# Reshaping an antibody against Type II secretion system protein G from *Methylophaga*

The target is Type II secretion system protein G, from *Methylophaga*, and the sequence may be one domain of it: MLSIIFIAFINNYDTTDTKLTAQENVLRHELIVMRSAITQYHSVMNTYPHSLEQLVDTGYLRHIPVDPITNSHETWELIRHAETDEVISDVRSGSRLMSSKGTPYSDW

The starting antibody Fv, heavy chain then light chain, each numbered sequentially: VH: QVQLVQSGAEVAKPGTSVKLSCKASGYTSKYISIQWVKQRPGQGLEWIGTIDLGSGYTGYAQKFQGKATLTADKSSKTVYMHLSSLASEDSAVYYCARHGGYTTKMKHYWGQGTSVTVSS VL: DIVMTQSHLSMSTSLGDPVSITCKASQDVGGFVAWYQQKPGQSPRRLIYSASSRDIGVPDRFTGSGAGTDFTFTISSVQAEDLAVYYCQQYYSRPLTFGGGTKLEIK

The two are predicted to dock like this:
């Protein structure tokens, strides 16, 4: 009984670490994709987009991705341009959790 | 019905100017990106520029800098293209088109076109 | 400027046959390519955006593929109403250049 419980416990921890690593890799990729879309939109339109939805509508983003940390596509933090709050210049995770690397996901 | 409706045909003398309009009829979105395209008789499509109806910001092909000026009236959801110093090479059909992929049931992202004829 | 090259100015086909139209970009444009149909005397109509996404109301027989520099537009079974000029366009960078067009004709 003790050995079985210990083995199950070890397997559960290992699976959790693998899942978190995969989620963090997905988040890094999604941030790159959204930031690239913002940059490409700006290079064409000579202004920043007003929303992530506008990036989808204009074809620079295929869809608004799901944040793997929050499990939602509605929790992205939109960084507004300093001199006007109608346009976005950056995007970050809306999660307040610490990553496996000791930095908050919202700083990535 | 959601559509882009353009102003009527223009006949103008060289050296004058014309102002074309494109009204976004039936749209509920605050932010609509409109591109303008030139097509000379028997030829292909040439991109002029784009305007963000919400912000009024514009981007132009370098070839059309100084020739075309895009403006917007947000309240009437109408964009305008002013063509200056008209010459024979400006004779063409000019289209406005939504710069975007719609999730609506609209089948037409392009206006009907406006013919401009520059003749001496 | 990014040059979009459609290698065929015209193509002849029979009703019901497949046809593919190619477009080559002079530099990498990612997936930022659209395909337009223009029938005689009409405005262009966008059929494909983001290289492979069909616009709303576009029949399944129209498909697009490709990324980077090489793009293909395919009609799986040509119908009479498909007779038109087809243009590719990149919207990766200004100016948003079009291909020269490919006229589709019936034999």
């Amino acid at each position: 009984m003790l050995s079985i419980i210990f083995i199950a416990f070890i397997n559960n921890y290992d699976t959790t670490d693998t899942k978190l690593t995969a989620q963090e890799n997905v988040l890094r990729h999604e941030l790159i994709v959204m930031r690239s879309a913002i940059t490409q939109y700006h290079s064409v339109m000579n202004t920043y987009p007003h929303s992530l939805e506008q990036l989808v509508d204009t074809g620079y983003l295929r869809h608004i991705p799901v944040d793997p940390i929050t499990n939602s596509h509605e929790t992205w933090e939109l960084i507004r341009h300093a001199e006007t709050d109608e346009v976005i210049s950056d995007v970050r995770s809306g999660s307040r959790l610490m990553s496996s690397k000791g930095t908050p996901y919202s700083d990535w | 019905q959601v559509q882009l409706v353009q102003s009527g045909a223009e006949v103008a003398k060289p050296g004058t100017s014309v102002k074309l309009s494109c009204k976004a009829s039936g749209y509920t979105s605050k932010y609509i990106s409109i591109q303008w395209v030139k097509q000379r008789p028997g030829q292909g499509l040439e991109w002029i520029g784009t305007i963000d109806l919400g912000s009024g910001y514009t981007g132009y092909a370098q070839k059309f800098q100084g020739k075309a000026t895009l403006t917007a009236d947000k309240s009437s959801k109408t964009v305008y293209m002013h063509l200056s110093s008209l010459a024979s090479e400006d004779s063409a059909v000019y289209y406005c088109a939504r710069h975007g992929g719609y999730t609506t049931k609209m089948k037409h992202y392009w206006g009907q076109g406006t013919s401009v004829t520059v003749s001496s | 400027d990014i040059v979009m090259t459609q290698s065929h100015l015209s193509m002849s086909t029979s009703l019901g046959d497949p046809v593919s139209i190619t477009c080559k970009a002079s530099q990498d444009v990612g997936g930022f390519v659209a395909w337009y149909q223009q029938k005689p005397g009409q405005s262009p109509r966008r059929l494909i955006y983001s290289a492979s996404s069909r616009d709303i109301g576009v029949p399944d027989r129209f498909t697009g593929s490709g990324a980077g520099t090489d793009f293909t537009f395919t009609i799986s079974s040509v119908q009479a109403e498909d007779l038109a000029v087809y243009y590719c366009q990149q919207y990766y960078s200004r100016p948003l250049t079009f291909g020269g067009g490919t006229k589709l004709e019936i034999k």

Every structure and every binding outcome described here was computed by a model; none of it was measured in an experiment.

## Round 1: light-chain F32V

On the predictions, the light-chain F32V mutant looked like a step backward, and the starting design stayed the reference. Phe32, in CDR-L1, had lain against the target's Gln40 and Tyr60. The model could not place Val32 reliably, so no new contacts can be read. Val is smaller and lacks an aromatic ring, which probably left that patch poorly covered.

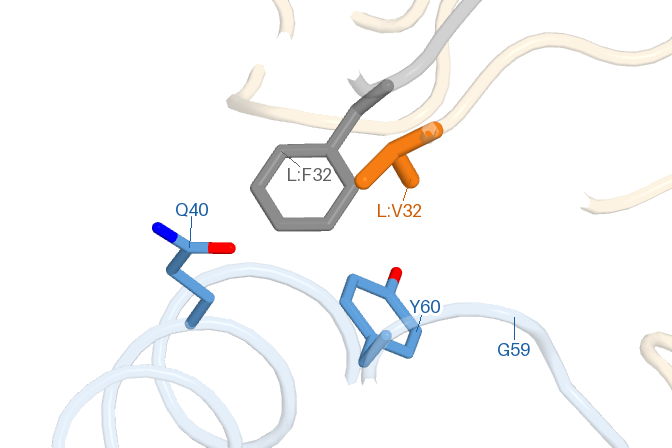
Light-chain F32V near target residues Gln40, Gly59 and Tyr60, with the old side chain in gray, the new one in orange and the target in blue. Here and below, any dashes link polar atoms that lie close in one sampled model; the text counts only contacts that most of the models share.

## Round 2: light-chain F32Y

The predicted binding call for light-chain F32Y was a loss, so the reference was unchanged. Tyr keeps the ring of Phe32 and adds a hydroxyl, yet the variant again had no dependable predicted placement against Gln40 and Tyr60. The contacts therefore don't explain the result; perhaps the added polar group was poorly accommodated.

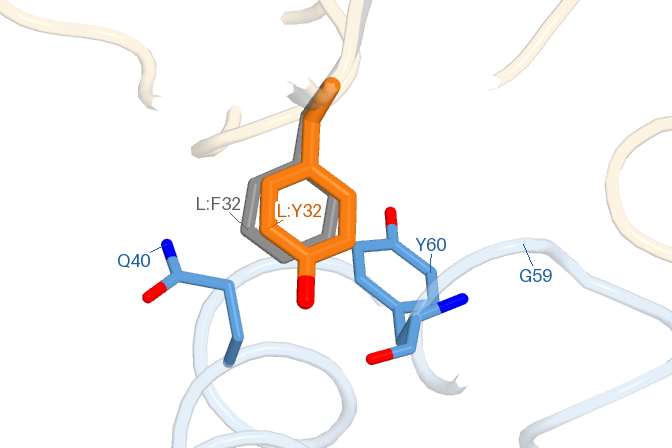
Light-chain F32Y, laid onto the earlier design's pose, near target residues Gln40, Gly59 and Tyr60.

## Round 3: heavy-chain G54Q / light-chain S50I

With heavy-chain G54Q and light-chain S50I considered together, binding was expected to increase relative to the reference, and the double mutant replaced it. Gly54, in CDR-H2, had made no lasting contact; Gln54 sat against the target's His50 and hydrogen-bonded to Glu86. In CDR-L2, Ser50 had only grazed Gly59 and Arg62, while Ile50 covered Arg62 and its backbone hydrogen-bonded to that residue. Light-chain Tyr91 also gained a side-chain hydrogen bond to the backbone of Gly59. Larger side chains probably filled space left open at both sites, but the round cannot divide the credit.

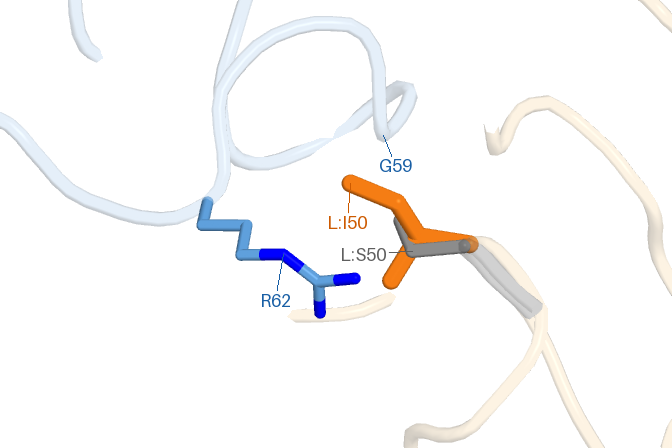
Light-chain S50I near target residues Gly59 and Arg62.

## Round 4: heavy-chain D52N/Q54G/Y57N / light-chain R94G

Here the call for heavy-chain D52N/Q54G/Y57N with light-chain R94G was that binding would go down, and the round 3 design remained the reference. In CDR-H2, Asn52 kept its contact with the target's Thr47 but lost Asp52's hydrogen bond to His50. Gly54 gave up the contacts with His50 and Glu86. Asn57 still met Asn46 and Thr47, and even gained a side-chain hydrogen bond to the backbone of Asn46. In CDR-L3, Gly94 lost Arg94's hydrogen bond to the backbone of Val44. The shorter side chains probably surrendered more than Asn57 gained, though no single mutation can be blamed.

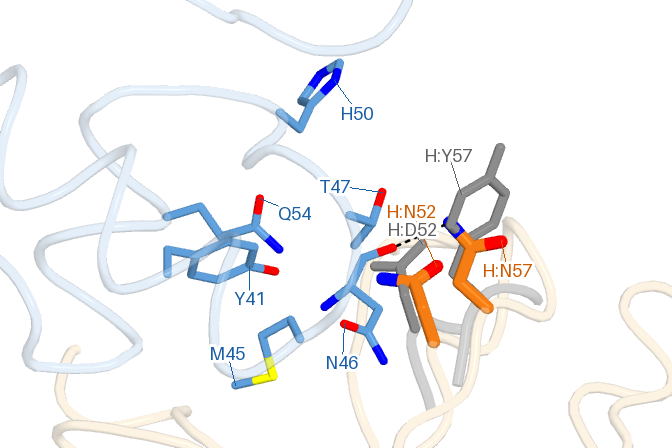
Heavy-chain Y57N and D52N near target residues Tyr41, Met45, Asn46, Thr47, His50 and Gln54.

## Round 5: light-chain I50V/S53A/Y91G/Y92F

The binder with light-chain I50V/S53A/Y91G/Y92F was predicted to be a much weaker hit than the reference, which was kept. Val50 shifted to Gly59 and lost both the contact and the backbone hydrogen bond to the target's Arg62. Ala53 lost a faint touch on Arg62. Gly91 kept its backbone hydrogen bond to Tyr60 but no longer had a side chain to cover Gly59 and Tyr60. Phe92 preserved Tyr92's contacts with Gln40. The lost side-chain coverage at 50 and 91 is the likeliest reason, but the four changes were never separated.

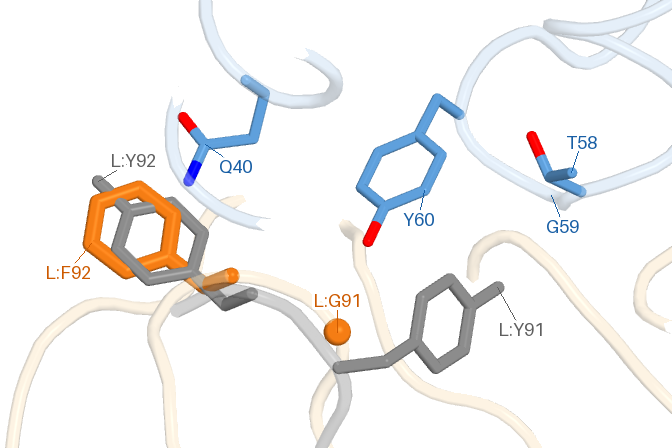
Light-chain Y91G and Y92F near target residues Gln40, Thr58, Gly59 and Tyr60.

## Round 6: heavy-chain D52N/G100A / light-chain F32R/L96Y

On the predictions, the heavy-chain D52N/G100A and light-chain F32R/L96Y mutant looked like a large step backward, leaving the reference in place. None of the four new residues could be positioned with confidence. Before the change, Asp52 hydrogen-bonded to the target's His50, Gly100 in CDR-H3 lay close to Asp57 and Thr58, Phe32 covered Gln40 and Tyr60, and Leu96 in CDR-L3 met Val44. Swapping Phe32 for charged Arg probably suited that patch poorly, but any of the four could have contributed.

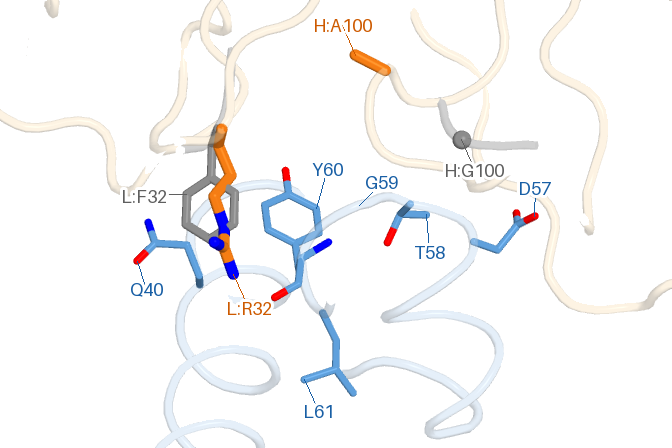
Light-chain F32R and heavy-chain G100A, laid onto the earlier design's pose, near target residues Gln40, Asp57, Thr58, Gly59, Tyr60 and Leu61.

## Round 7: heavy-chain K30N/G101S / light-chain Y91K/Y92L

The predicted binding call for heavy-chain K30N/G101S with light-chain Y91K/Y92L was a gain, and this combination became the reference. Lys91's side chain hydrogen-bonded to the backbone of the target's Thr58, while position 91 kept its backbone hydrogen bond and its contact with Tyr60. Leu92 kept only the backbone hydrogen bond to Gln40. In CDR-H3, Ser101 retained a backbone hydrogen bond to Asp57, Gly100 gained a backbone-to-backbone one, and Tyr102 now rested on Glu53 and Val56. Asn30, in CDR-H1, lost a faint touch on Glu86. The closer CDR-H3 engagement may explain the gain, but no one mutation earns it.

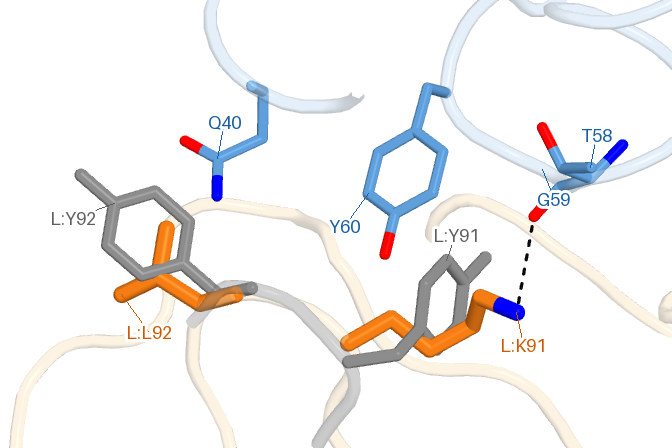
Light-chain Y91K and Y92L near target residues Gln40, Thr58, Gly59 and Tyr60.

## Round 8: light-chain R94E

With light-chain R94E considered, binding was expected to fall far below the reference, which stood. Arg94's side chain had hydrogen-bonded to the backbone of the target's Ser43 and Val44 and to Asn46, and had also lain against Val44. Glu94 had no trustworthy placement. It is shorter and carries the opposite charge, so it probably could not replace those contacts.

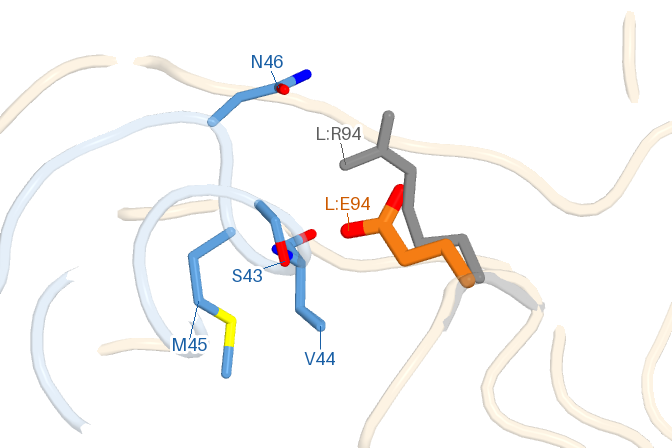
Light-chain R94E, laid onto the earlier design's pose, near target residues Ser43, Val44, Met45 and Asn46.

## Round 9: heavy-chain G100E / light-chain S93Y

Here the call for heavy-chain G100E with light-chain S93Y was that binding would go sharply down, and the reference held. Gly100 had shared a backbone-to-backbone hydrogen bond with the target's Asp57; Ser93, in CDR-L3, had only brushed Val44. Neither replacement was placed reliably. Putting acidic Glu beside acidic Asp57 is a plausible source of trouble, though Tyr93 may have added to it.

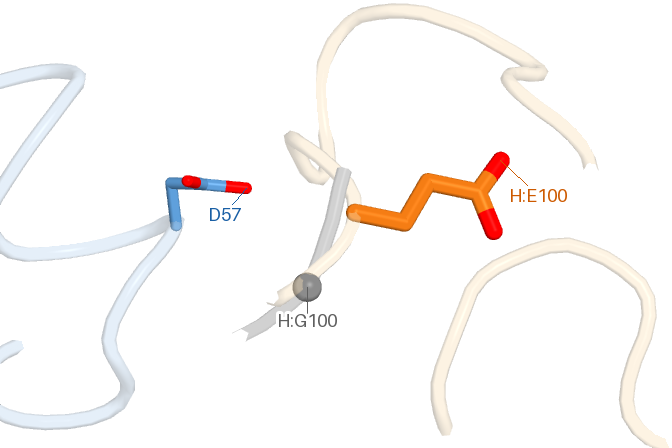
Heavy-chain G100E near target residue Asp57.

## Round 10: heavy-chain Q54G / light-chain K91Y

The binder with heavy-chain Q54G and light-chain K91Y was predicted to be a weaker hit than the reference, so neither mutation was carried forward. Both restored starting residues. Gly54 lost Gln54's hydrogen bond to the target's Glu86 and most of its contact with His50. Tyr91 exchanged the side-chain hydrogen bond to the Thr58 backbone for one to the Gly59 backbone and still covered Tyr60. Since position 91 merely traded contacts, the loss at 54 may have mattered more, but the pair was not split.

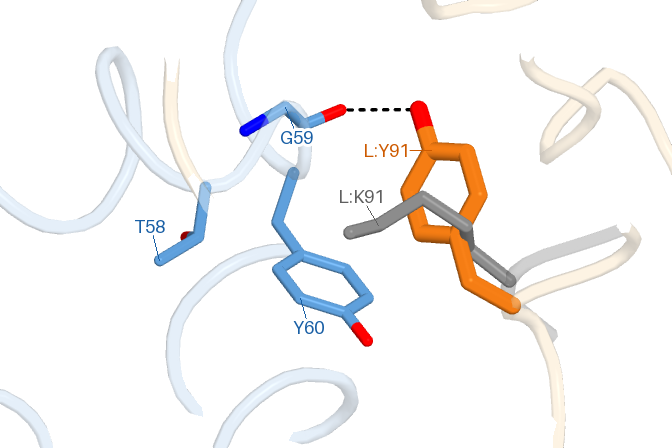
Light-chain K91Y near target residues Thr58, Gly59 and Tyr60.

## Round 11: heavy-chain G100T / light-chain R94S

On the predictions, the heavy-chain G100T and light-chain R94S mutant looked like a large step backward, and the reference stayed. Neither new residue was confidently placed. At stake were Gly100's backbone pairing with the target's Asp57 and Arg94's hydrogen bonds to Ser43, Val44 and Asn46. Ser is probably too short to reach as Arg does, but Thr100 could be equally responsible.

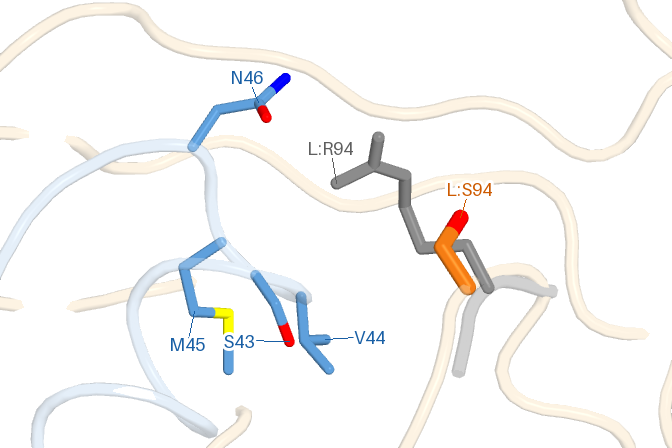
Light-chain R94S, laid onto the earlier design's pose, near target residues Ser43, Val44, Met45 and Asn46.

## Round 12: light-chain I50S/L92F

The predicted binding call for light-chain I50S/L92F was a loss, with the reference retained. Ile50 had spread across the target's Gly59, Tyr60, Leu61 and Arg62. Ser50 touched only Arg62, although it kept the backbone hydrogen bond there and added a side-chain one to the Gly59 backbone. Phe92 regained contact with Gln40. The lost hydrophobic coverage at 50 probably outweighed these additions.

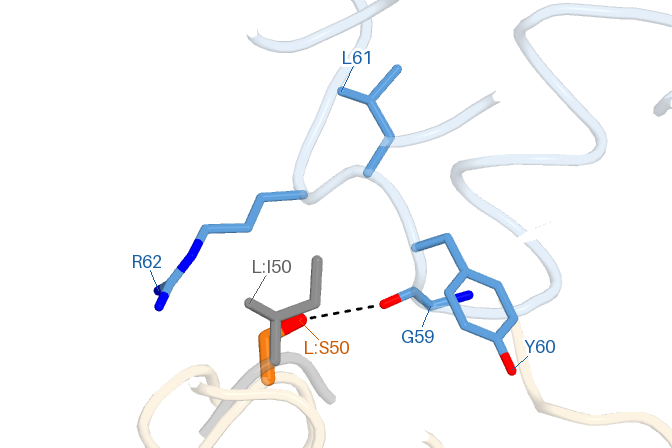
Light-chain I50S near target residues Gly59, Tyr60, Leu61 and Arg62.

## Round 13: heavy-chain H99L

With heavy-chain H99L considered, binding was expected to decrease relative to the reference, which did not change. His99, in CDR-H3, had touched the target's Met45 and Thr58; Leu99 kept only Thr58. Heavy-chain Ser33 gained hydrogen bonds to Tyr41 and Gln54, but Tyr102 lost Glu53 and light-chain Arg46 lost its hydrogen bond to the Asp57 backbone. Leu lacks the polar ring of His, and the swap seems to have disturbed its neighbors.

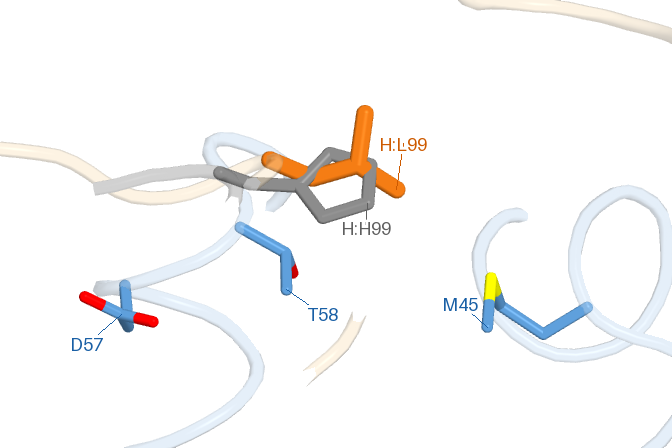
Heavy-chain H99L near target residues Met45, Asp57 and Thr58.

## Round 14: heavy-chain S55T / light-chain Y49E/K91R/R94S

Here the call for heavy-chain S55T with light-chain Y49E/K91R/R94S was that binding would go far down, and the reference was kept. No replacement had a reliable position. Framework Tyr49 had covered the target's Gly59 and Arg62 and hydrogen-bonded to the Arg62 backbone; Lys91 had reached the Thr58 backbone, and Arg94 the Ser43 and Val44 backbones. Ser55 had made only a faint touch on Thr47. Losing Arg94's long side chain probably hurt, but the round cannot isolate it.

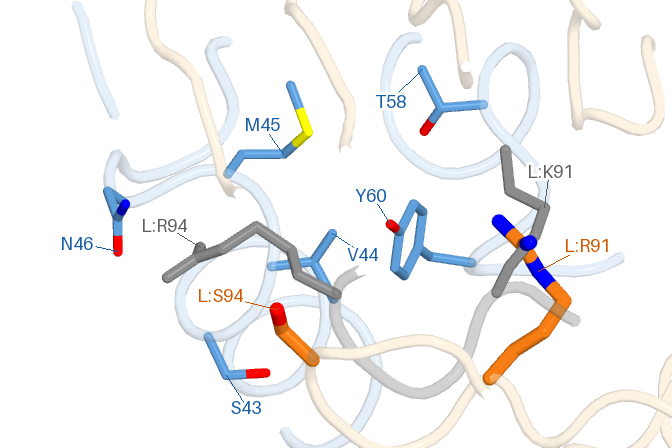
Light-chain R94S and K91R near target residues Ser43, Val44, Met45, Asn46, Thr58 and Tyr60.

## Round 15: heavy-chain G100H/Y102D

The binder with heavy-chain G100H/Y102D was predicted to be a much weaker hit than the reference, which survived. His100 merely grazed the target's Asp57, without Gly100's backbone hydrogen bond. Asp102 lost Tyr102's contacts with Glu53 and Val56 and its backbone hydrogen bond to Asp57. His99 also let go of Met45 and Thr58. Asp is smaller than Tyr and not aromatic, so it probably could not cover the same surface.

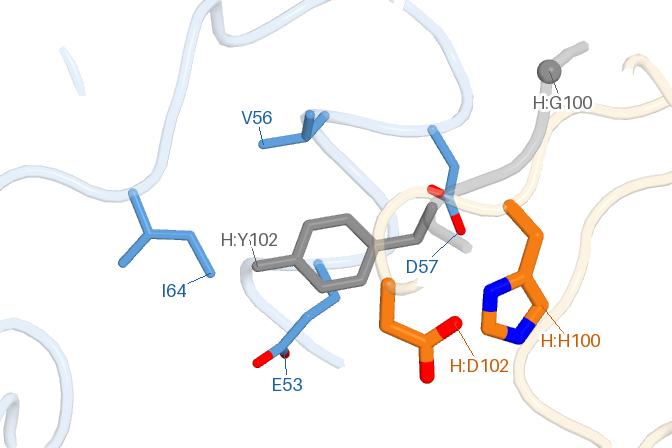
Heavy-chain Y102D and G100H near target residues Glu53, Val56, Asp57 and Ile64.

## Round 16: heavy-chain G100R

On the predictions, the heavy-chain G100R mutant looked like a large step backward, and the reference remained. Tested alone, Arg100 only skimmed the target's Val56, Asp57 and Arg62. The backbone hydrogen bonds of positions 100 and 101 to Asp57 disappeared, as did light-chain Arg46's bond to the Asp57 backbone. Opposite charge did not rescue the swap; the bulk of Arg probably kept the loop from sitting close.

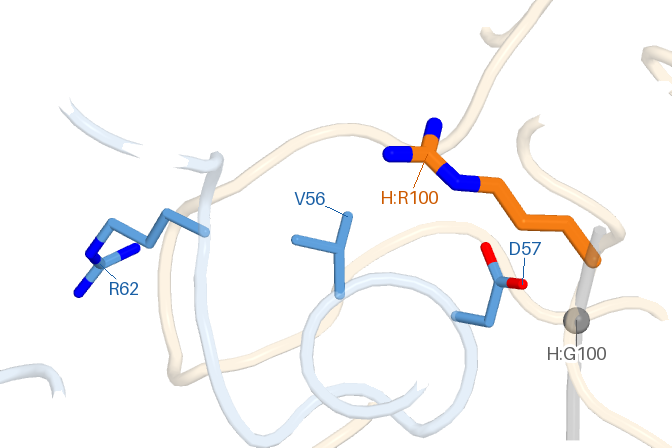
Heavy-chain G100R near target residues Val56, Asp57 and Arg62.

## Round 17: heavy-chain R98Y/H99I/G100N/Y102H

The predicted binding call for heavy-chain R98Y/H99I/G100N/Y102H was a large loss, and the reference was untouched. None of the four CDR-H3 replacements could be placed with confidence. Arg98 had formed a salt bridge with the target's Asp57, which uncharged Tyr cannot make. That is a likely contributor, alongside the changes at 99, 100 and 102.

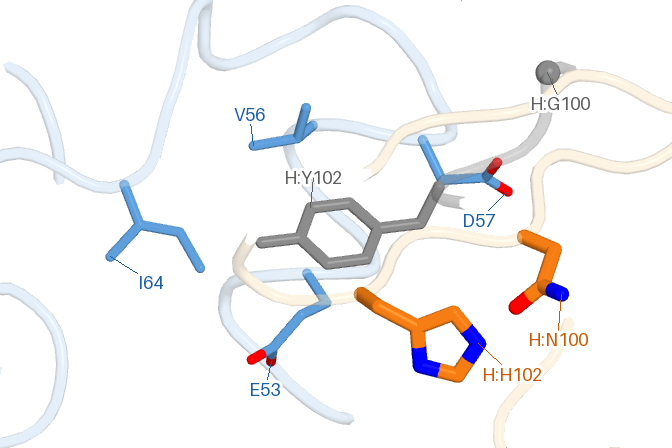
Heavy-chain Y102H and G100N, laid onto the earlier design's pose, near target residues Glu53, Val56, Asp57 and Ile64.

## Round 18: heavy-chain G59A

With heavy-chain G59A considered, binding was expected to increase relative to the reference, and the mutation was adopted. Gly59, in CDR-H2, had just reached the target's Asn46; Ala59 made light contact with Val44, Met45 and Asn46. Heavy-chain Asp52 also came to rest against His50, while light-chain Arg94 lost its hydrogen bond to Asn46. The small added methyl group probably improved the fit without crowding.

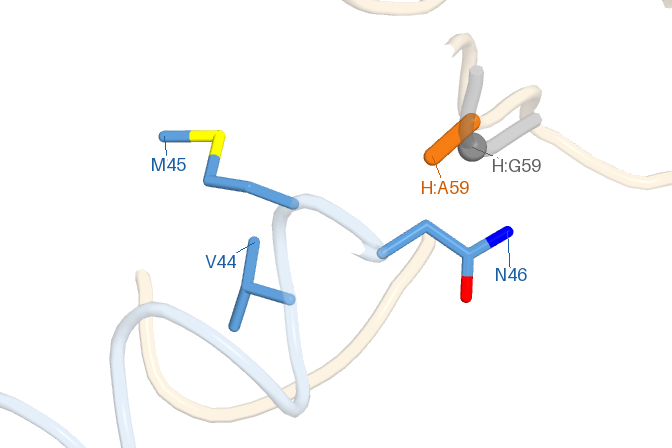
Heavy-chain G59A near target residues Val44, Met45 and Asn46.

## The final design

The round 18 design was the overall best, predicted to bind far better than the start. It carries heavy-chain K30N/G54Q/G59A/G101S and light-chain S50I/Y91K/Y92L.

Final design, heavy chain then light chain: VH: QVQLVQSGAEVAKPGTSVKLSCKASGYTSNYISIQWVKQRPGQGLEWIGTIDLQSGYTAYAQKFQGKATLTADKSSKTVYMHLSSLASEDSAVYYCARHGSYTTKMKHYWGQGTSVTVSS VL: DIVMTQSHLSMSTSLGDPVSITCKASQDVGGFVAWYQQKPGQSPRRLIYIASSRDIGVPDRFTGSGAGTDFTFTISSVQAEDLAVYYCQQKLSRPLTFGGGTKLEIK

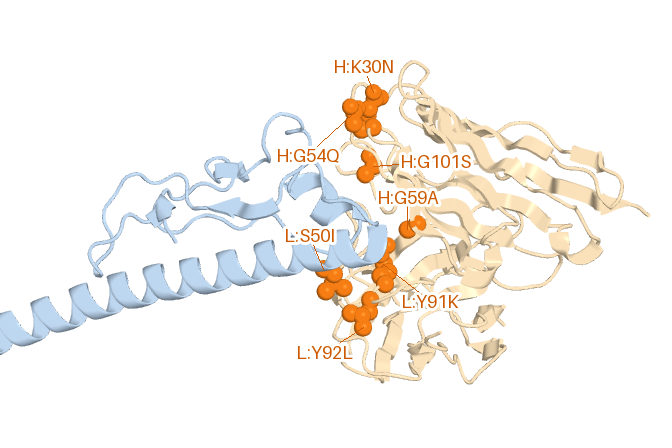
The whole final complex, target in pale blue and binder in pale orange, with side chains that differ from the start as orange spheres.

## What this target wants from a binder

The predictions favor a CDR-H3 that sits close to the target's Asp57. Heavy-chain Arg98 supplies the opposite charge, and position 100 should stay Gly: Arg alone was strongly unfavorable, and every other replacement appeared in a losing combination. His99 is best kept, since Leu alone was worse. Tyr102 probably needs its large aromatic side chain, though it was changed only alongside others.

On the light chain, Phe32 suits Gln40 and Tyr60; both single replacements lost. Arg94 offers a long side chain for the Ser43 and Val44 backbones, and Glu there was strongly unfavorable. Position 50 seems to want a hydrophobic side chain as large as Ile beside Gly59 to Arg62, and position 91 a Lys reaching the Thr58 backbone, but both were tested only in combinations.

In CDR-H2, the predictions favor a small Ala at 59 and, less certainly, a polar Gln at 54 that can reach His50 and Glu86. Asp52 is worth keeping for His50, although its replacement was never isolated. Above all, avoid side chains at heavy-chain 100, and avoid trimming or reversing the charge of light-chain Arg94.